# Reshaping a minibinder for N(6)-L-threonylcarbamoyladenine synthase

The starting design is a 78-residue minibinder that lays two strands, an acidic loop and two helices against its target, N(6)-L-threonylcarbamoyladenine synthase from Chloroflexota.

Target sequence: MGVELSIDTSTRYAGVALSRDGEVMAELTWRSERNHSVELIPAVEYLLRRQGIGMRDVKGIILARGPGSFSALRVGVATAKALAWAQKAPIVGIGTLELEAFPYIGTGIPVCALIGAGRGQVAAAIYKGNEATSPLKEESPAGICTPEELCLPIKERTIFVGEGLPEVASKIRELLGGRALVVDARPPTRRPGVLARIGFQRLQGEETDNVNTLEPLYLRGPSISAPKAS

Starting binder: MKRKLPFILREGGITLKLSFDVDDDDDDDDDDDDDDPLTEKDVKKLVKVRAKELMKFFPDNAEEVQAMFEESLKKLKQ

In silico complex, binder last:
Amino acid sequence: MGVELSIDTSTRYAGVALSRDGEVMAELTWRSERNHSVELIPAVEYLLRRQGIGMRDVKGIILARGPGSFSALRVGVATAKALAWAQKAPIVGIGTLELEAFPYIGTGIPVCALIGAGRGQVAAAIYKGNEATSPLKEESPAGICTPEELCLPIKERTIFVGEGLPEVASKIRELLGGRALVVDARPPTRRPGVLARIGFQRLQGEETDNVNTLEPLYLRGPSISAPKAS
Amino acid sequence: MKRKLPFILREGGITLKLSFDVDDDDDDDDDDDDDDPLTEKDVKKLVKVRAKELMKFFPDNAEEVQAMFEESLKKLKQ
């Protein structure tokens, strides 16, 4: 029974939240200008101080584990792991696409969440629209694809959300017409308080991660060049 | 060098636009479009920036917390 600290550094749009037994006390969101590494701890410290809470009162660590920016995720994940280790607190990693989708679950209509992945591609997953219980049930697993590849198997009305949507929304509407229910995706599209609620469900169920093995979800491997046989 | 970082605070159903001071390191760059693996130099840079701030929370075991942070970054190089 205690305070949970939630951290999302999946993209340039970062956030932290404090909650007590899953009830969100405060959440703080910003657009990173230079570097998450110099912004994150001051943000956490500010929120703790504002709420009159010491770091020693933090009894659970929740984080968004990706996909997203490699450099941003590394900072957030490493920081969250160090805090969890130091506090001897459980840690829970939540998929960033699930975080994008979660507020829109419950209509029975599938929800497609998208994060930009560069090169005209997105990281996307399609979730069943029926129950807001983490982990969300996937209709299509997370993957890197073009808008054309994403839309090809979609035969029914689908809600589209997430930070990656602005760059591909026109194409999705073109390909799917009335089947595309496109949510206004102006960043920030993720709420740290939503992350806190999802993560607390996992903490209550003792569905925690191992602090030593938790890593960002990378859907695309590191860039490498390999000779091709000719 | 210090800069003002604007943020949005949501608290008790109220939304506020505020700012706080951030103490930047000129050598500390973070490329949002960068998907390259971390180098040894990148790891050392991130450890330098974070160690001082982590010690504020954990004065009695700062070295161990810093080592955990560094080890976590090294595992994320892949």

The binder's first strand pairs with the target backbone at E27 and T29, and its loop runs past target R34, N35 and S71. Its first helix lies over target I41 and E45, while its second follows the target helix bearing A78 and W85. Every structure and effect described here comes from computational prediction, not from measurement. Each variant is built on the best design so far, the incumbent, and compared with it.

## F to Y at position 7, D to S at position 23

Binder F7, in the first strand, rests on target L28 and Y46, while D23, in the second, grazes target V38. The variant ranks worse and cannot be placed reliably on the target. The added hydroxyl may suit that hydrophobic patch poorly, but either replacement could be responsible.

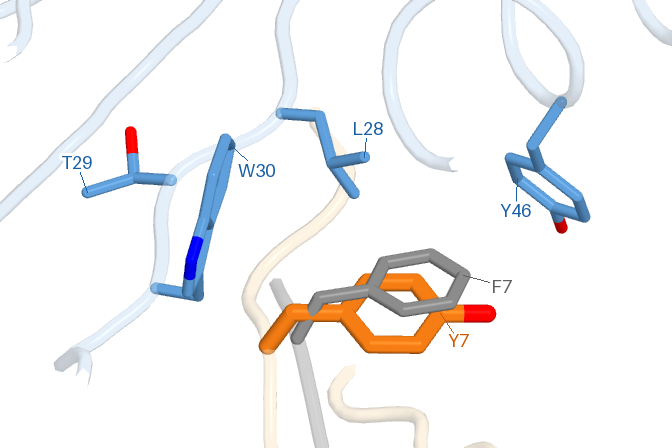
F to Y at position 7, with the old side chain gray, the new one orange, and target L28, T29, W30 and Y46 blue. Throughout, dashed lines are the polar contacts of just the one model drawn; the discussion ignores those that don't recur across predictions.

## M to L at position 68

In the binder's second helix, M68 leans on target W85. Leucine is predicted to diminish binding. It still meets W85, though contacts shift along the binder's first helix. Its shorter, branched side chain may cover this surface less well.

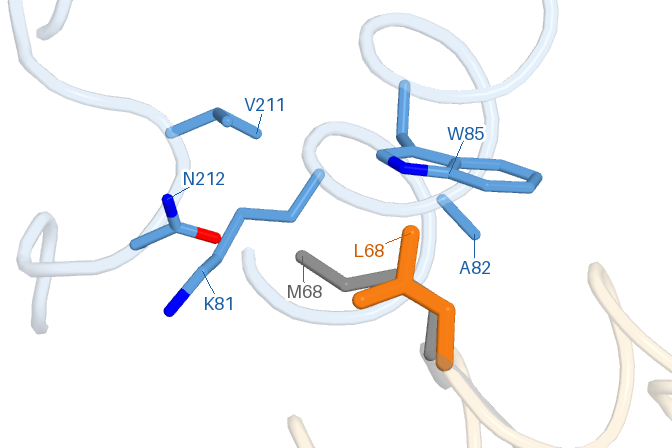
M to L at position 68, with target K81, A82, W85, V211 and N212.

## D to E at position 36

The binder's loop residue D36 hydrogen-bonds to target R74 through its backbone. The ranking hardly moves, so aspartate stays. Glutamate keeps the same bond, as expected for a main-chain interaction.

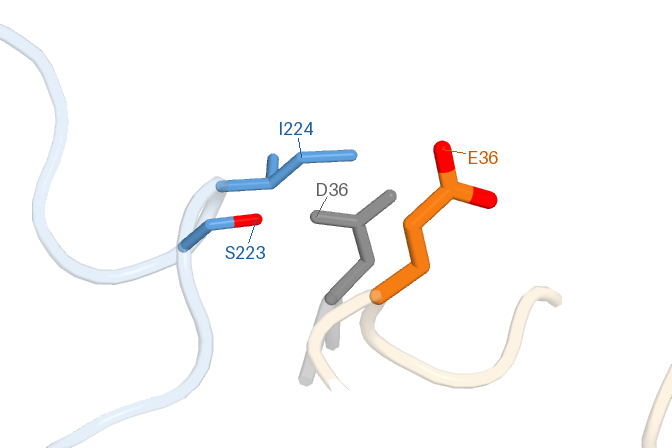
D to E at position 36, with target S223 and I224.

## D to N at position 29

Binder D29, also in the loop, only brushes target R34 and N35. This variant ranks level with the incumbent and is not kept. Asparagine finds no lasting contact, suggesting that the charge here contributes little.

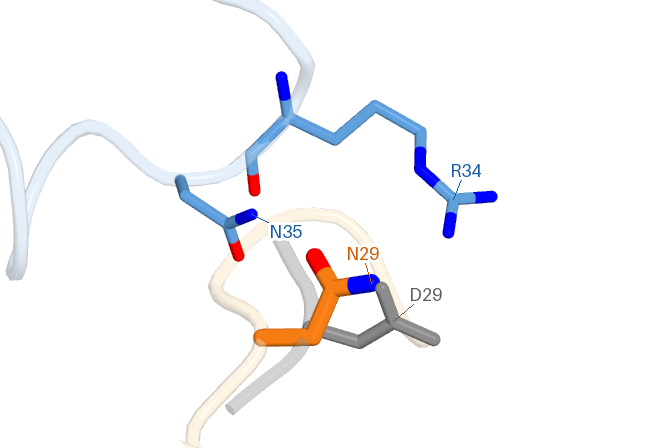
D to N at position 29, beside target R34 and N35.

## I to R at position 8, Q to M at position 78

Binder I8 pairs backbone to backbone with target T29, while the terminal Q78 has no steady partner. Together the replacements are predicted to destabilize the complex, and no dependable arrangement emerges. Losing a strand-favoring, beta-branched residue may matter, though its effect is not isolated.

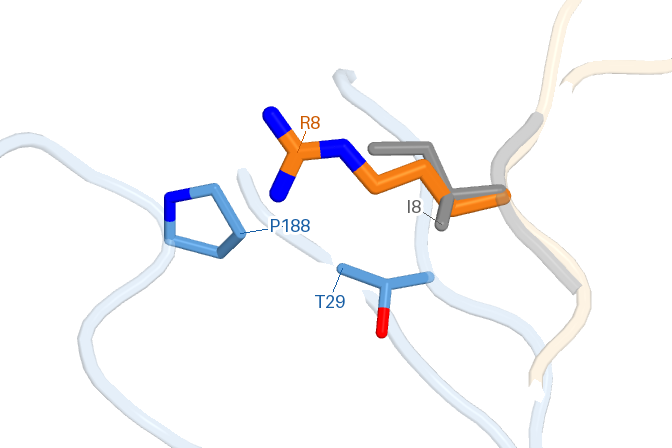
I to R at position 8, with target T29 and P188.

## R to S at position 10, P to E at position 37, N to W at position 61

Binder R10 pairs with target E27 and lies against target R191, despite their shared positive charge with that arginine. In the binder's loops, P37 touches target P222 and N61 skims target W85. The variant ranks far worse. Its position on the target is uncertain, so contacts cannot identify the cause.

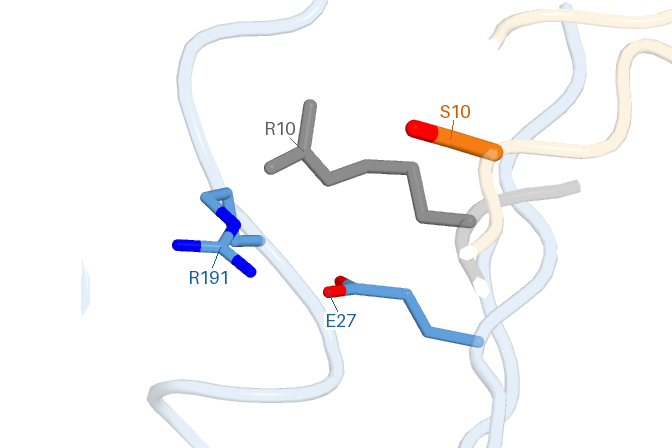
R to S at position 10, with target E27 and R191.

## D to E at position 23, D to L at position 30, F to M at position 57

Binder D23 grazes target V38, and D30 touches target N35 and hydrogen-bonds to target H36. F57, in the binder's first helix, covers target I41, E45, L48 and M55. Predicted binding is essentially unchanged, and the incumbent stands. L30 gives up the hydrogen bonds, while M57 settles against target I41, M55 and L83. Those bonds may be dispensable, unless opposing effects cancel.

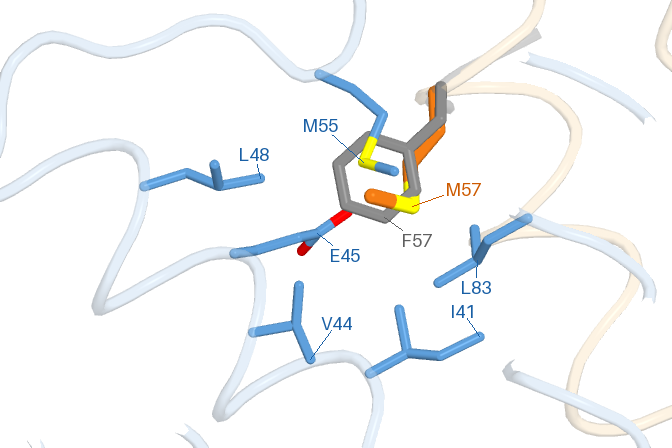
F to M at position 57, among target I41, V44, E45, L48, M55 and L83.

## I to T at position 8

Binder I8 contributes a main-chain bond to target T29. Threonine ranks about the same and is not adopted. The pairing survives, plausibly because threonine is also beta-branched and comfortable in a strand.

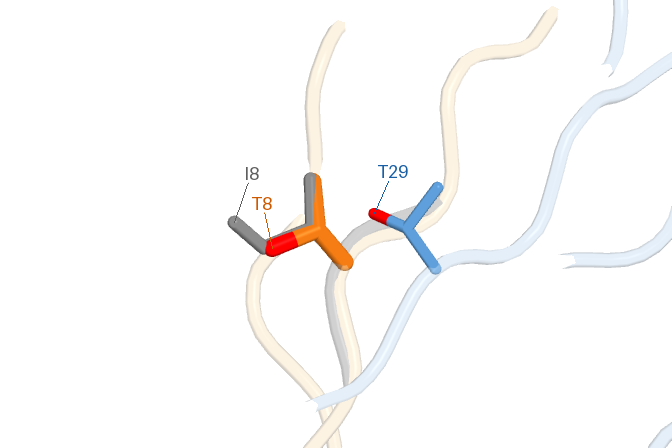
I to T at position 8, next to target T29.

## F to P at position 7

Binder F7 sits on target L28 and Y46, within the strand that pairs with the target. Proline is predicted to destabilize the complex severely, leaving no reliable placement. Lacking an amide hydrogen and restricting the backbone, it probably disrupts the strand.

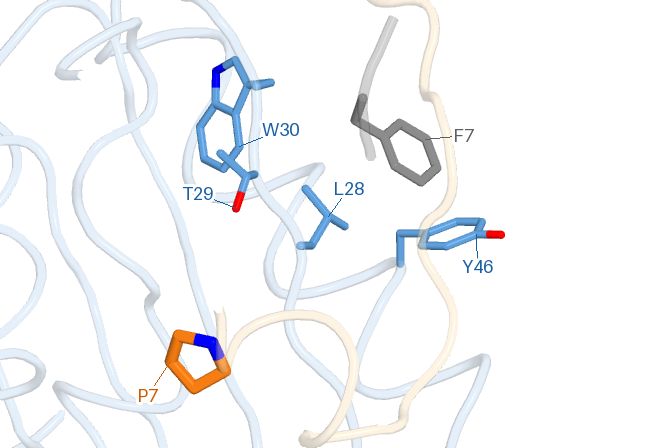
F to P at position 7, the variant laid onto the earlier design's pose, with target L28, T29, W30 and Y46.

## F to V at position 7, D to L at position 29, D to G at position 32

Binder F7 contacts target L28 and Y46, D29 brushes target R34 and N35, and D32 forms a salt bridge with target R12. The variant ranks better and becomes the incumbent.

V7 lies against target L28 and W30, while binder L18 and F20 take over target Y46. In the loop, the L29 backbone bonds to target S37, the G32 backbone to target R34 and S71, and the D31 backbone to target R34. Valine suits a strand, and a less charged, more flexible loop may settle closer, but no replacement can be credited alone.

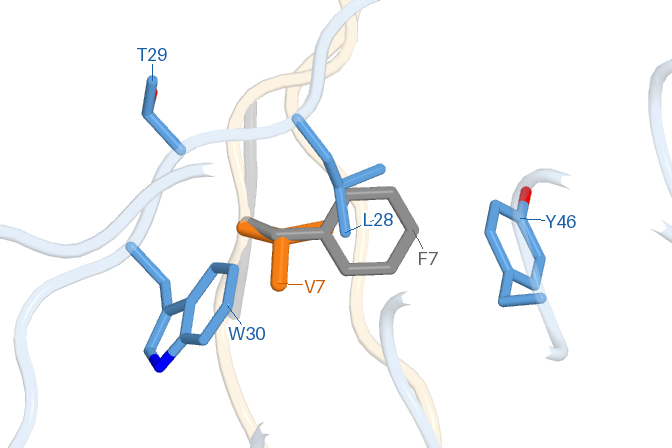
F to V at position 7, with target L28, T29, W30 and Y46.

## L to K at position 5, D to E at position 33, S to D at position 72

The binder's strand residue L5 rests on target W30 and E39, and D33 lightly touches target R34, S71 and R74. S72, in the second helix, faces target A78. Predicted binding falls sharply, and the binder finds no trustworthy position. Placing charges against tryptophan and alanine could be costly, though the effects are not separated.

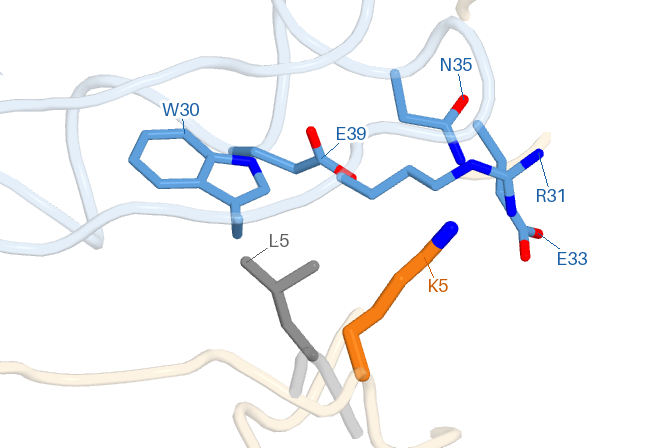
L to K at position 5, with target W30, R31, E33, N35 and E39.

## G to M at position 32

Binder G32 bonds through its backbone to target R34 and S71. Methionine makes no appreciable difference to the ranking, so glycine remains. M32 merely grazes target R74, and binder D31 loses its bonds to target R34 and H36. That tolerance suggests the earlier gain does not depend on glycine or these bonds.

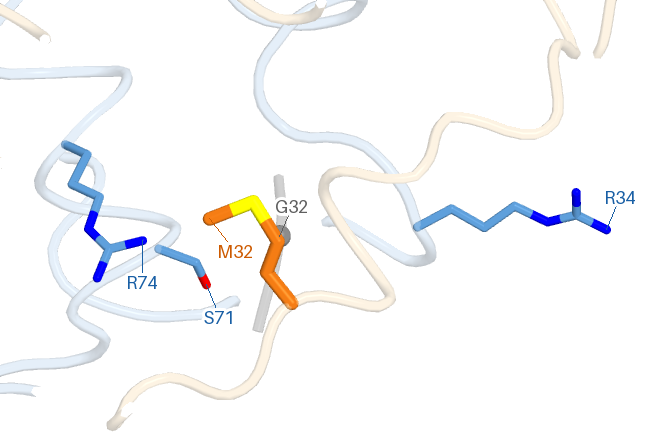
G to M at position 32, near target R34, S71 and R74.

## F to Y at position 57

Binder F57 covers target I41, E45, L48 and M55. Tyrosine ranks alongside the incumbent and is set aside. It retains contact with target E45 and M55, hydrogen-bonds to E45, and bonds through its backbone to target R56. Polar gains may offset the lost hydrophobic packing.

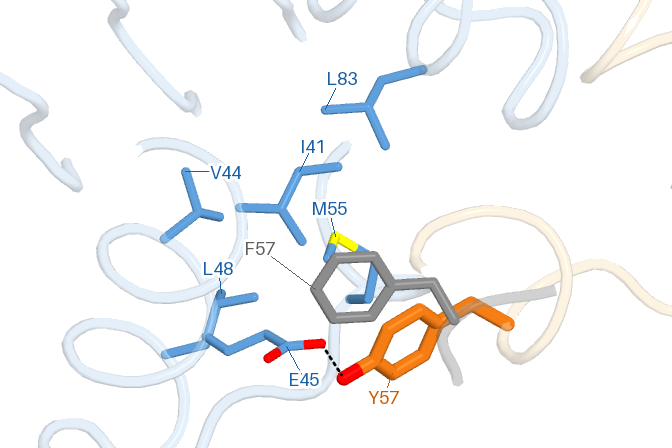
F to Y at position 57, among target I41, V44, E45, L48, M55 and L83.

## M to F at position 68

Binder M68 leans on target W85. Phenylalanine is predicted to boost binding greatly and is carried forward. The ring keeps W85 and reaches target K81, A82 and V211, while binder R50 gains a hydrogen bond to target T79. A broad aromatic side chain apparently fills space that methionine and leucine leave open.

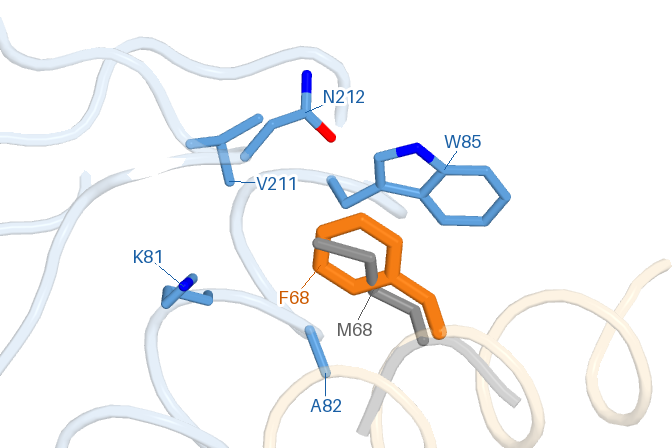
M to F at position 68, with target K81, A82, W85, V211 and N212.

## F to I at position 20, L to F at position 76

Binder F20, in the second strand, touches target L28, P42, A43 and Y46. L76, just beyond the second helix, sits among target R74, V77, A78, E215 and P216. The pair is predicted to stabilize the complex, and both join the incumbent.

I20 keeps only target A43 and Y46, whereas F76 holds all of leucine's partners and adds target K81. Nearby, binder F68 gains target N212 and L73 gains target R74. Fuller packing around this helix is a plausible explanation, but isoleucine's preference for strands may also contribute.

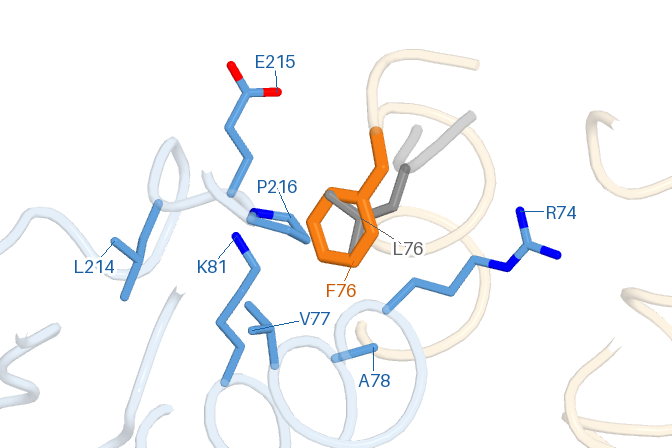
L to F at position 76, with target R74, V77, A78, K81, L214, E215 and P216.

## L to K at position 46, E to Q at position 53, F to H at position 57

Along the binder's first helix, L46 skims target S37 and V75, E53 touches target I41, and F57 covers target I41, E45, L48 and M55. This combination ranks far worse.

Q53 keeps target I41. H57 loses target I41 and L48 but bonds to target E45 and R56, much as the tolerated tyrosine does, so these contacts do not explain the drop. Histidine's smaller ring or lysine's charge near target V75 might be responsible.

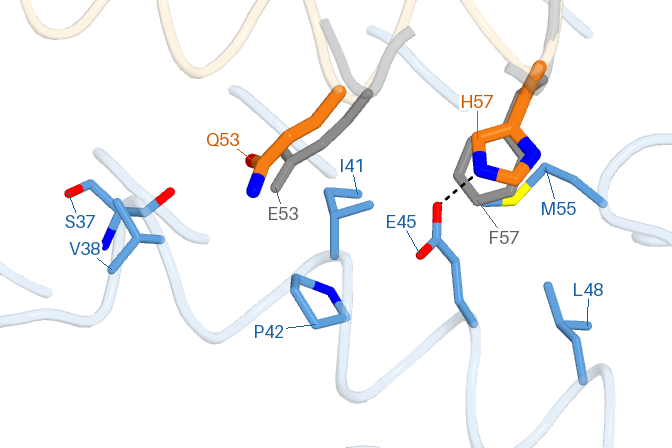
F to H at position 57 and E to Q at position 53, with target S37, V38, I41, P42, E45, L48 and M55.

## R to W at position 10, D to Y at position 31, E to M at position 64

Binder R10 pairs with target E27, D31 hydrogen-bonds to target R34, H36 and S37, and E64, in the second helix, touches target W85. The replacements are predicted to diminish binding. W10 preserves the strand pairing and M64 still meets target W85, but Y31 retains only a contact with target N35. The lost polar network is a suspect, although part of it proved expendable with methionine at position 32.

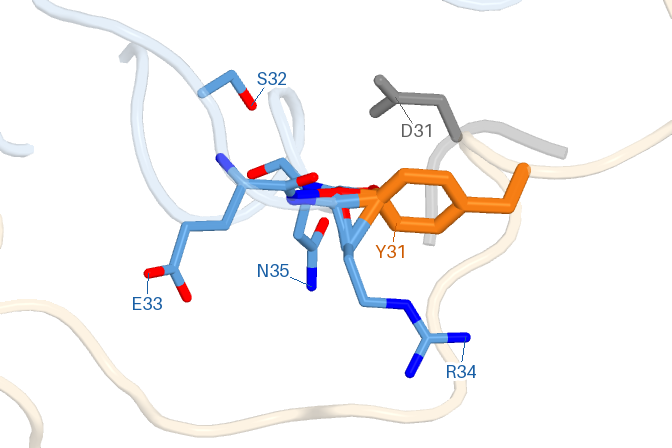
D to Y at position 31, the old binder laid onto the new pose, with target S32, E33, R34 and N35.

## R to S at position 3, D to L at position 34, F to L at position 68

The binder's strand residue R3 forms a salt bridge with target E39, and loop residue D34 hydrogen-bonds to target S69, F70 and S71. F68 spans target K81, A82, W85, V211 and N212. The variant ranks far below the incumbent.

S3 has no steady partner, and L34 trades side-chain hydrogen bonds for backbone ones while touching target R12 and S69. L68 reaches only target W85. The earlier single replacements make position 68 a likely contributor, without clearing the other two.

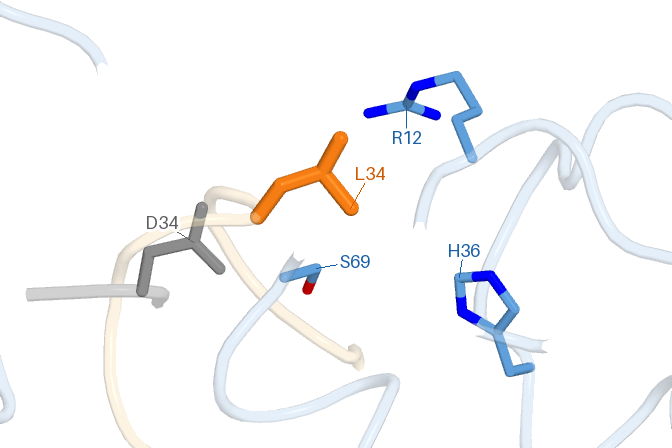
D to L at position 34, the old binder laid onto the new pose, with target R12, H36 and S69.

## The final design and what the target favors

The best design carries V7, I20, L29, G32, F68 and F76 in place of the original residues. It ranks far better than the start, and its interface is predicted with confidence.

Final binder: MKRKLPVILREGGITLKLSIDVDDDDDDLDDGDDDDPLTEKDVKKLVKVRAKELMKFFPDNAEEVQAFFEESLKKFKQ

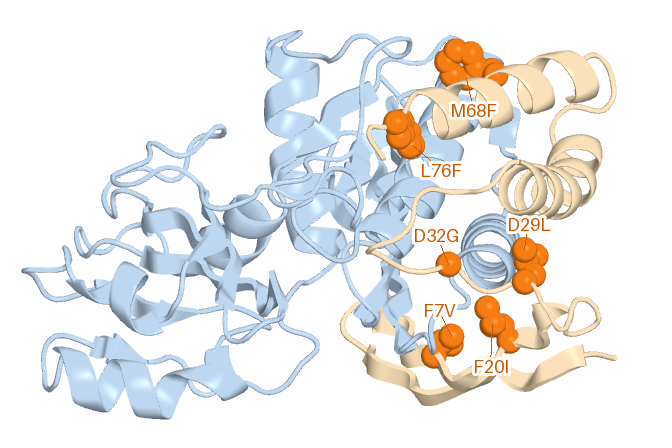
The whole final complex, with the target pale blue, the binder pale orange and side chains that differ from the start as orange spheres.

The predictions most clearly favor an aromatic ring at binder position 68, against target K81, A82, W85 and V211. Phenylalanine at 76 extends that packing, though its benefit appears only together with isoleucine at 20. Position 57 accepts phenylalanine, tyrosine and apparently methionine. Binder F58 and F69 also supply hydrophobic contacts, but are never varied.

Along the target's strand, the predictions favor intact backbone pairing at binder positions 8 and 10, with a beta-branched residue at 8 and hydrophobic side chains such as L5 and V7. The loop tolerates several changes, although the best design keeps small, hydrogen-bonding aspartates at 31 and 34.

The clearest things to avoid are proline at position 7 and leucine at 68. More tentatively, since the evidence comes from combined replacements, the predictions disfavor new charges at binder positions 5, 46 and 72, which lie near nonpolar parts of the target.